Interviewer: The target is the UPF0342 protein NCTC8184_01019 from Streptococcus.

Its sequence is: MANVYDLANELERAVRALPEYQAVLTAKAAIENDADAQVLWQDFLATQSKVQEMMQSGQMPSQEEQDEMSKLGEKIESNDLLKVYFDQQQRLSVYMSDIEKIVFAPMQDLM

The starting minibinder is: STFPELYLEGMRQVRELQRRFAREVARAARKGGSPEAREEIRRAADRTEFGLQQILQNFLRDYLRSGR

Predicted complex (target, then binder):
Amino acid sequence: MANVYDLANELERAVRALPEYQAVLTAKAAIENDADAQVLWQDFLATQSKVQEMMQSGQMPSQEEQDEMSKLGEKIESNDLLKVYFDQQQRLSVYMSDIEKIVFAPMQDLM
Amino acid sequence: STFPELYLEGMRQVRELQRRFAREVARAARKGGSPEAREEIRRAADRTEFGLQQILQNFLRDYLRSGR
Repeated sequence: MANVYDLANELERAVRALPEYQAVLTAKAAIENDADAQVLWQDFLATQSKVQEMMQSGQMPSQEEQDEMSKLGEKIESNDLLKVYFDQQQRLSVYMSDIEKIVFAPMQDLM
Repeated sequence: STFPELYLEGMRQVRELQRRFAREVARAARKGGSPEAREEIRRAADRTEFGLQQILQNFLRDYLRSGR
């Protein structure tokens, strides 16, 4: 394994095989198969899209938008399937952060 | 953390991700328009999109679950 791109492709496959990654996929499937959770999931995706556009343009959400997000958060905290998703996504996020640190450690040496 | 603190941190992470992408594109551009250079740019774009999604999910998780 001398080619850096071959190693990167192997890493991608290994990440997809992680129990942490599979747990997120399982949680997403459970949401997709539950009508109430699916409605909240679609509301979350719409909010994510709005925030993405605002962060990329340097805009702050209005107070009304922040209040709407807070109401969504209350609904999410009352739904067990979405709670499981966010708990599992957090675990995967920590794992991916650790991988990022390893991969980018050489770049920190050049700073 | 308050909403402004969480949001400003998210924006800072987005800018760092954008700077990293720009450096990767510039490095690939020095190789000209070869298929290898185009594939390198494509992979950099995929990593940037994934990193952006992680930043957004972390921000929204932290804010939505904080009750603010």

Designer: All structures and binding outcomes here are computed predictions, not measurements.

Interviewer: True or false: Y7S with L64N would boost the binder's affinity.

Designer: False; predicted affinity goes down, so the start remains the current lead. Small polar side chains replace an aromatic ring on the binder's first helix and a leucine on its second. That removes nonpolar surface, but neither design is placed reliably enough for contacts to explain the drop.

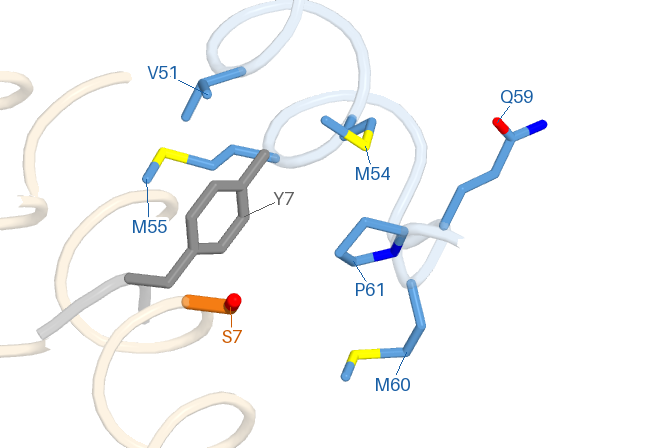
Y7S is shown with the old side chain in gray, the new one in orange, and target residues including Met55, Gln59, Met60 and Pro61 in blue. Here and below, any dashes link polar atoms that lie close in one sampled model; only those that persist from model to model count as bonds in the text.

Interviewer: Is R20S with F59N predicted to be an improvement?

Designer: No, it is roughly equal, and the start stays. The binder gives up a positive charge on its first helix and an aromatic ring on its second. With no dependable docking before or after, this says little about either position.

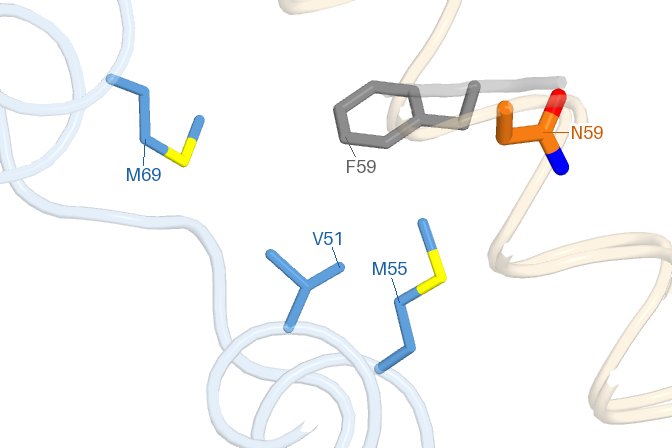
F59N is shown with target Val51, Met55 and Met69.

Interviewer: Tell me whether Q57L with L64W affects binding.

Designer: It seems to: predicted binding improves greatly, and this becomes the current lead. The binder now has a well-defined placement, with both substitutions on its second helix. Its Leu57 rests against target Phe44 and Gln89. Its Trp64 nestles among target Phe44, Leu72, Gly73, Ile76 and Phe86, and hydrogen bonds to the backbone of Met69. Tryptophan plausibly suits this site by pairing a broad nonpolar face with a hydrogen bond donor, though this round cannot divide the credit.

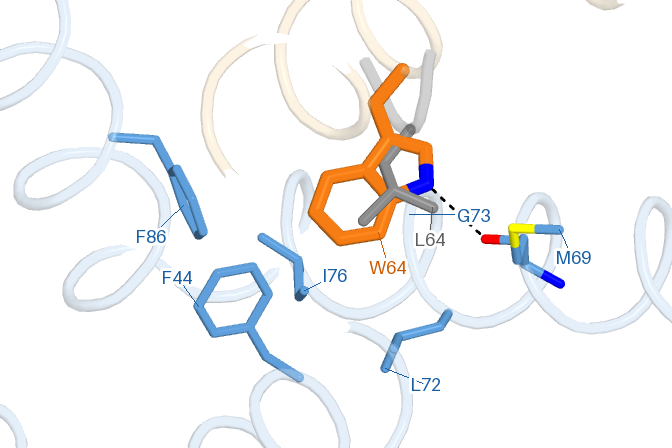
L64W is shown with target Phe44, Met69, Leu72, Gly73, Ile76 and Phe86.

Interviewer: How would Q18Y with N58S change engagement with the target?

Designer: It sharply weakens predicted engagement. On the binder's first helix, Gln18 only grazes target Gln56, whereas Tyr18 lies against it and hydrogen bonds. On the second, Ser58 drops Asn58's faint contact with target Ser93. These local changes hardly explain the decline, but elsewhere the binder loses a hydrogen bond to target Gln48, contact with Thr47 and a salt bridge to Glu77.

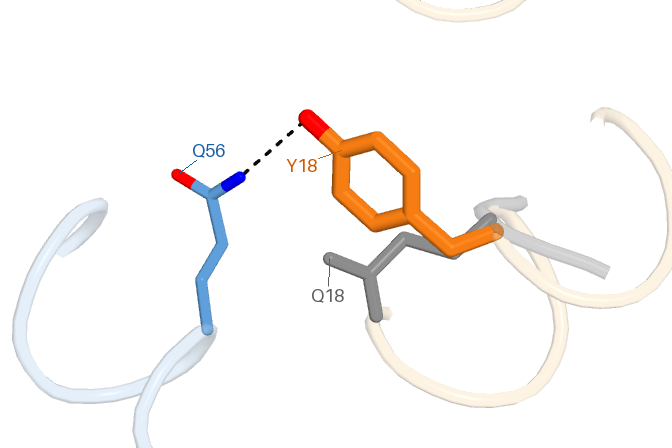
Q18Y is shown with target Gln56.

Interviewer: Were the binder to carry F3H and W64L, how would it fare?

Designer: Likely worse than the current lead. Phe3, on the binder's first helix, touches target Met60, Pro61, Gln66 and Met69, while the more polar histidine finds no lasting contact. Binder Leu64 reaches only target Gly73 and cannot supply tryptophan's hydrogen bond. Either loss could be responsible.

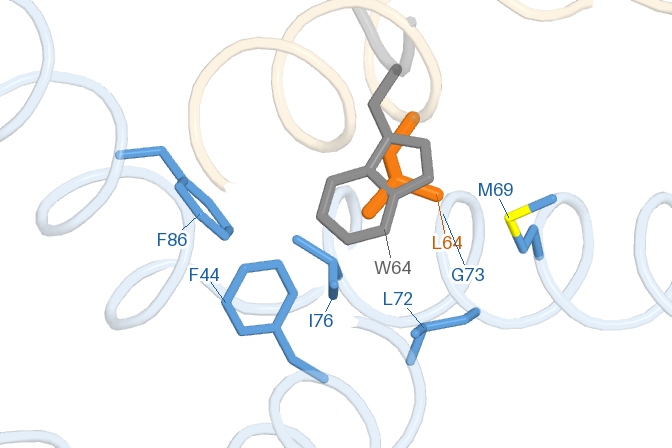
W64L is shown with target Phe44, Met69, Leu72, Gly73, Ile76 and Phe86.

Interviewer: True or false: Q54V with Y63R would raise affinity.

Designer: False; predicted affinity falls steeply. On the current lead's second helix, Gln54 brushes target Gln89 and Tyr63 hydrogen bonds to target Ser70. The variant has no reliable placement. Valine is a poorer helix former, and arginine puts a flexible, charged chain where a ring was, so both are suspects.

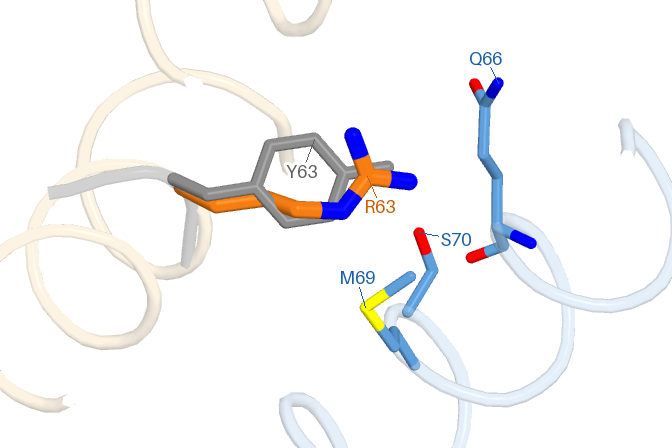
Y63R, laid onto the earlier design's pose, is shown with target Gln66, Met69 and Ser70.

Interviewer: Is F3W with F59L expected to improve on the current lead?

Designer: No, it is a large step backward, and the predicted docking becomes uncertain. Binder Phe3 lies by target Pro61 and Met69, where tryptophan may be too bulky. Binder Phe59 covers target Val51 and Met55, which leucine may cover less well. Staying hydrophobic at both positions is apparently not enough.

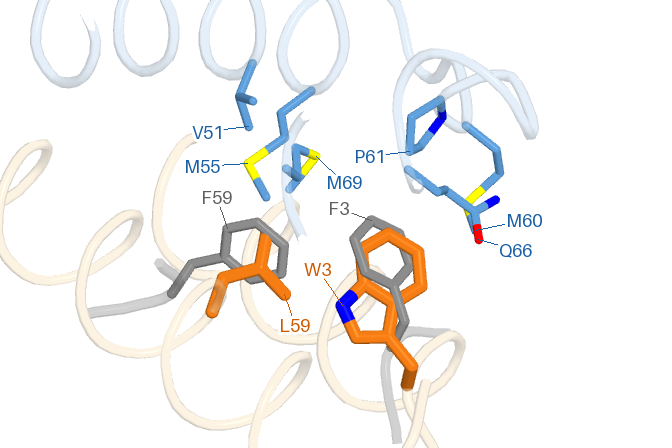
F3W and F59L are shown with target Val51, Met55, Met60, Pro61, Gln66 and Met69.

Interviewer: Tell me whether F59Y with W64F affects binding.

Designer: It seems to: modelled binding weakens greatly, with no trustworthy placement left. Binder Tyr59 adds a hydroxyl to a ring that faces nonpolar target Val51 and Met55 in the current lead. Binder Phe64 is smaller than tryptophan and lacks its donor for the target's Met69 backbone. Both substitutions look conservative, yet either could spoil the fit.

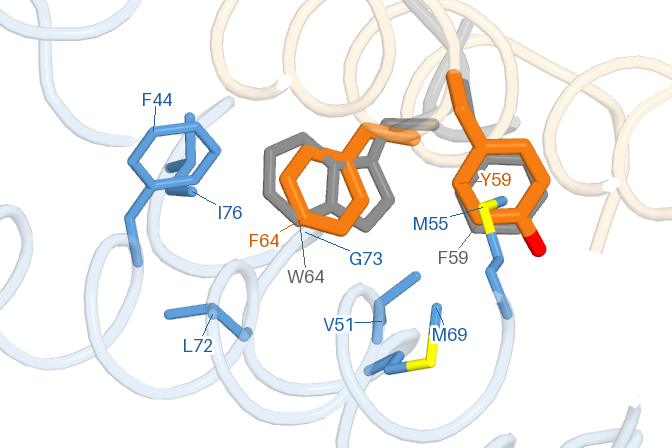
W64F and F59Y are shown with target residues including Phe44, Val51, Met55 and Met69.

Interviewer: How would Y63H with W64I change engagement?

Designer: It weakens predicted engagement severely. Binder His63 preserves the hydrogen bond to target Ser70, but Ile64 retains only target Gly73 of tryptophan's partners. The binder shifts, gaining a salt bridge from its Arg20 to target Glu100 while losing contacts at target Gln48 and Gln52. The vacated tryptophan site seems the likelier cause, though it is not isolated.

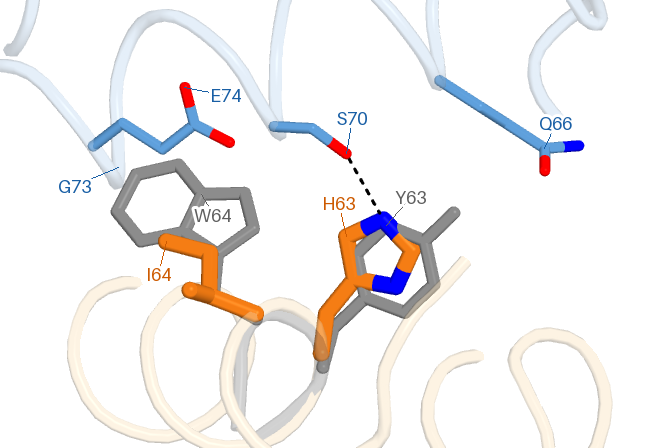
W64I and Y63H are shown with target Gln66, Ser70, Gly73 and Glu74, the old binder laid onto the new pose.

Interviewer: How would a binder carrying L56Q and F59K fare?

Designer: Likely far worse than the current lead. On the binder's second helix, Leu56 sits against target Gln48, Val51 and Gln52, and Phe59 against target Val51 and Met55. An amide and a positive charge would be costly to bury over that valine and methionine, which may be why the variant finds no dependable placement.

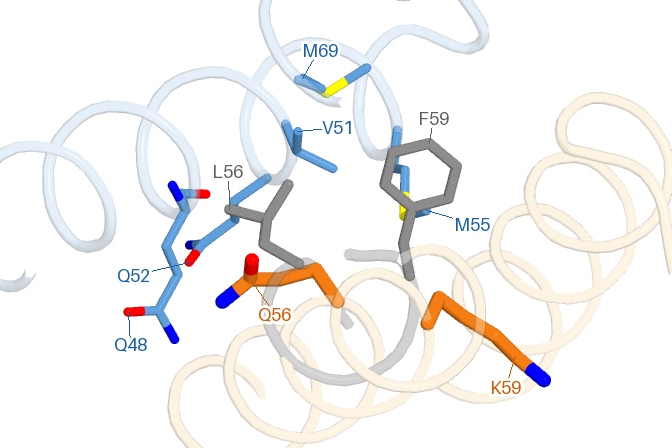
L56Q and F59K are shown with target Gln48, Val51, Gln52, Met55 and Met69.

Interviewer: True or false: V14Q with W64Y would increase affinity.

Designer: False; predicted affinity drops. On the binder's first helix, Val14 touches target Met55 and Gln56; Gln14 instead meets target Met55 and Gln52, hydrogen bonding to the latter's backbone. Binder Tyr64 lies by target Gly73, Glu74 and Glu77, away from the hydrophobic cluster, and the whole binder shifts. The new contacts may not repay the loss of the tryptophan's packing.

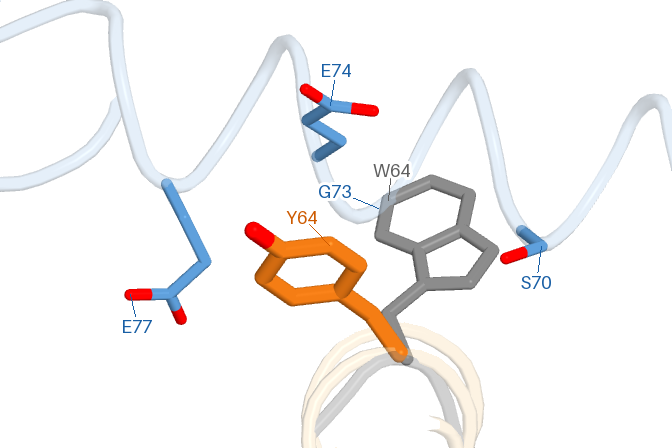
W64Y is shown with target Ser70, Gly73, Glu74 and Glu77, the old binder laid onto the new pose.

Interviewer: Would Y7F with F59Y be an improvement on the current lead?

Designer: No, the prediction is a big step backward. Binder Tyr7 hydrogen bonds to the backbones of target Met55 and Gln59. Phenylalanine still lies along the target loop from Gln59 to Pro61, but has no hydroxyl for those bonds. Binder Tyr59 stays on target Val51 and Met55, where its new hydroxyl gains no target partner. Removing a satisfied hydroxyl and adding an unsatisfied one could each hurt.

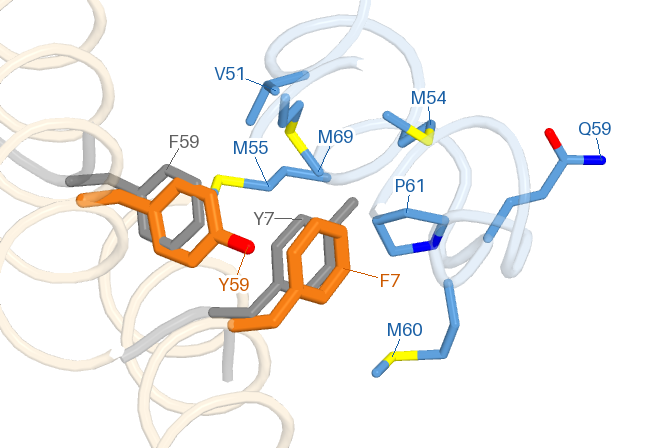
Y7F and F59Y are shown with target residues including Val51, Met55, Gln59, Met60 and Pro61.

Interviewer: Tell me whether Y7N with W64L affects binding.

Designer: It seems to: predicted binding is much weaker, and the docking is no longer reliable. Asparagine can hydrogen bond, but is probably too short to stand in for binder Tyr7 at the target loop. Leucine again removes binder Trp64's ring and donor, so the variant plausibly loses two anchors at once.

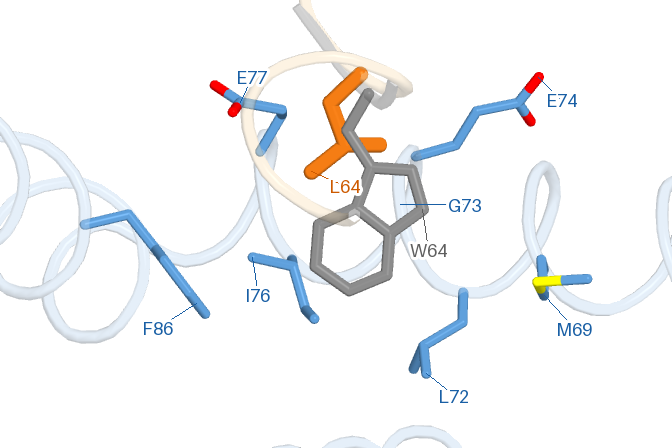
W64L, laid onto the earlier design's pose, is shown with target residues including Met69, Leu72, Gly73, Ile76 and Phe86.

Interviewer: How would D46E with L57Q change engagement?

Designer: It strengthens predicted engagement, and this becomes the current lead. Position 46, on the binder's second helix, makes no lasting target contact with either acid. Binder Gln57, the starting residue restored, still touches target Phe44 and now meets Tyr85 with a hydrogen bond. Binder Asn58 and Arg61 gain hydrogen bonds to target Gln89, though one to target Gln48 goes. Glutamine may suit this partly polar edge, but D46E could contribute too. Since Leu57 is dispensable here, the earlier leap probably owes more to Trp64.

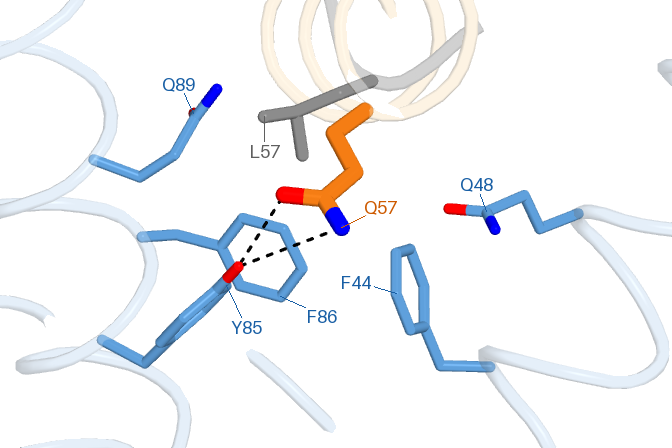
L57Q is shown with target Phe44, Gln48, Tyr85, Phe86 and Gln89.

Interviewer: Were the binder to carry L56A and R61L, how would it fare?

Designer: Likely better, and both substitutions join the current lead. Binder Ala56 keeps leucine's partners, target Gln48, Val51 and Gln52. Further along the second helix, Leu61 keeps target Phe86 but gives up arginine's contacts with Gln89 and Gln90. Binder Glu49 gains a hydrogen bond to target Gln52, and binder Leu52 and Leu60 reach target Gln56 and Val51 respectively. Alanine may let the helices settle closer, outweighing the lost hydrogen bonds to target Tyr85 and Gln89, but neither substitution is isolated.

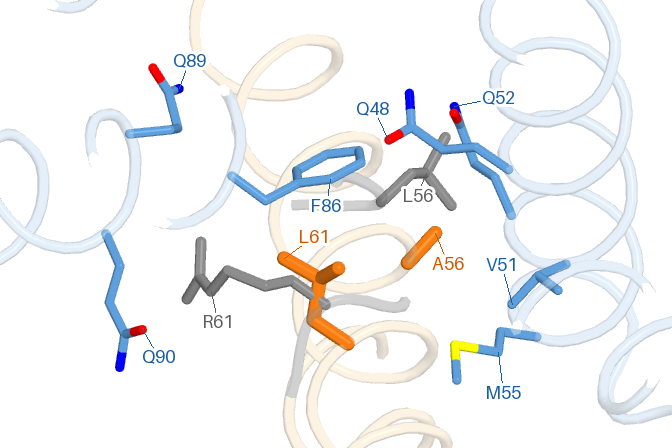
L56A and R61L are shown with target residues including Gln48, Val51, Gln52, Phe86 and Gln89.

Interviewer: True or false: F3E with Y7R would boost affinity.

Designer: False; computed affinity goes down. Binder Glu3 keeps target Pro61 but loses Gln66 and Met69. Binder Arg7 touches only target Met60, without tyrosine's backbone hydrogen bonds. Charged chains seem poor replacements for rings against this methionine and proline surface.

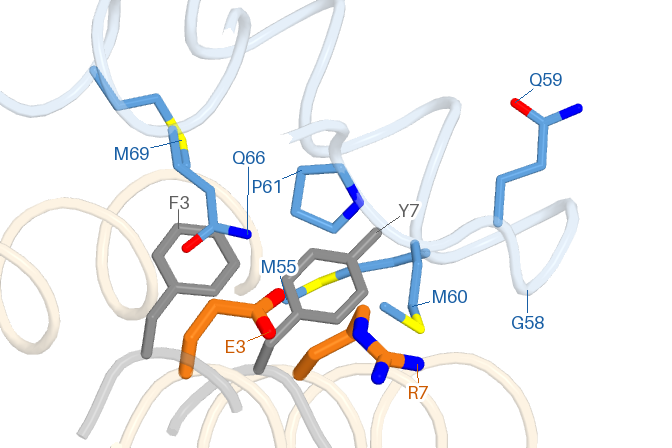
Y7R and F3E are shown with target residues including Met55, Gln59, Met60, Pro61 and Met69.

Interviewer: Is M11R with Y63V predicted to be an improvement?

Designer: No, it is roughly equal, so the current lead stays. On the binder's first helix, Arg11 keeps methionine's contacts with target Met55 and Gly58 and adds a hydrogen bond to the Met55 backbone. Binder Val63 loses the bond to target Ser70. The gain and loss may cancel, or both may be minor.

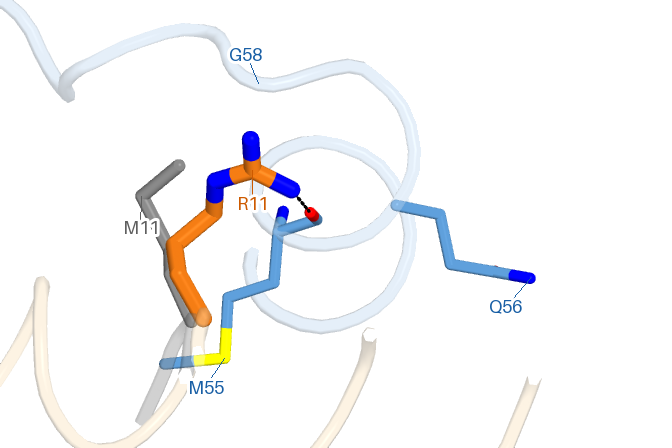
M11R is shown with target Met55, Gln56 and Gly58.

Interviewer: Which design ranks best overall?

Designer: The one carrying D46E, L56A, R61L and L64W, which is predicted to bind far better than the start.

Its sequence is: STFPELYLEGMRQVRELQRRFAREVARAARKGGSPEAREEIRRAAERTEFGLQQIAQNFLLDYWRSGR

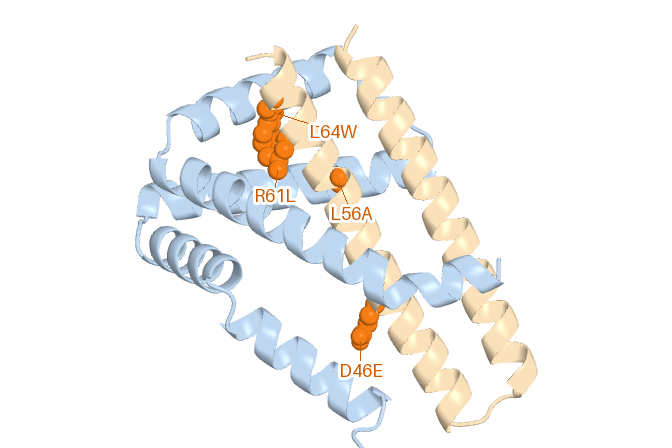
The whole final complex is shown with the target in pale blue, the binder in pale orange, and side chains that differ from the start as orange spheres.

Interviewer: What does this target want from a binder?

Designer: The predictions favor tryptophan at binder position 64, sitting among target Phe44, Leu72, Gly73 and Ile76 and hydrogen bonding to the Met69 backbone. Every variant that replaces it fares worse, although the substitutions all come in pairs, so individual roles are inferred. On the binder's first helix, they favor Phe3 against target Pro61 and Met69, and Tyr7 with its ring on the target loop and its hydroxyl bonded to the backbone.

On the second helix, they favor nonpolar cover over target Val51 from binder Phe59, Leu60 and a small Ala56, with Leu61 against target Phe86. Polar residues fit around this core: binder Glu49 by target Gln52, Gln57 by target Phe44 and Gln48, and Tyr63 by target Ser70, though that last bond appears negotiable.

They argue against smaller side chains at binder position 64, charges at 3 and 7, and polar groups at 56 and 59. Even swapping one aromatic ring for another at 3, 7, 59 or 64 looks risky, since ring size and hydrogen bond placement both seem to matter.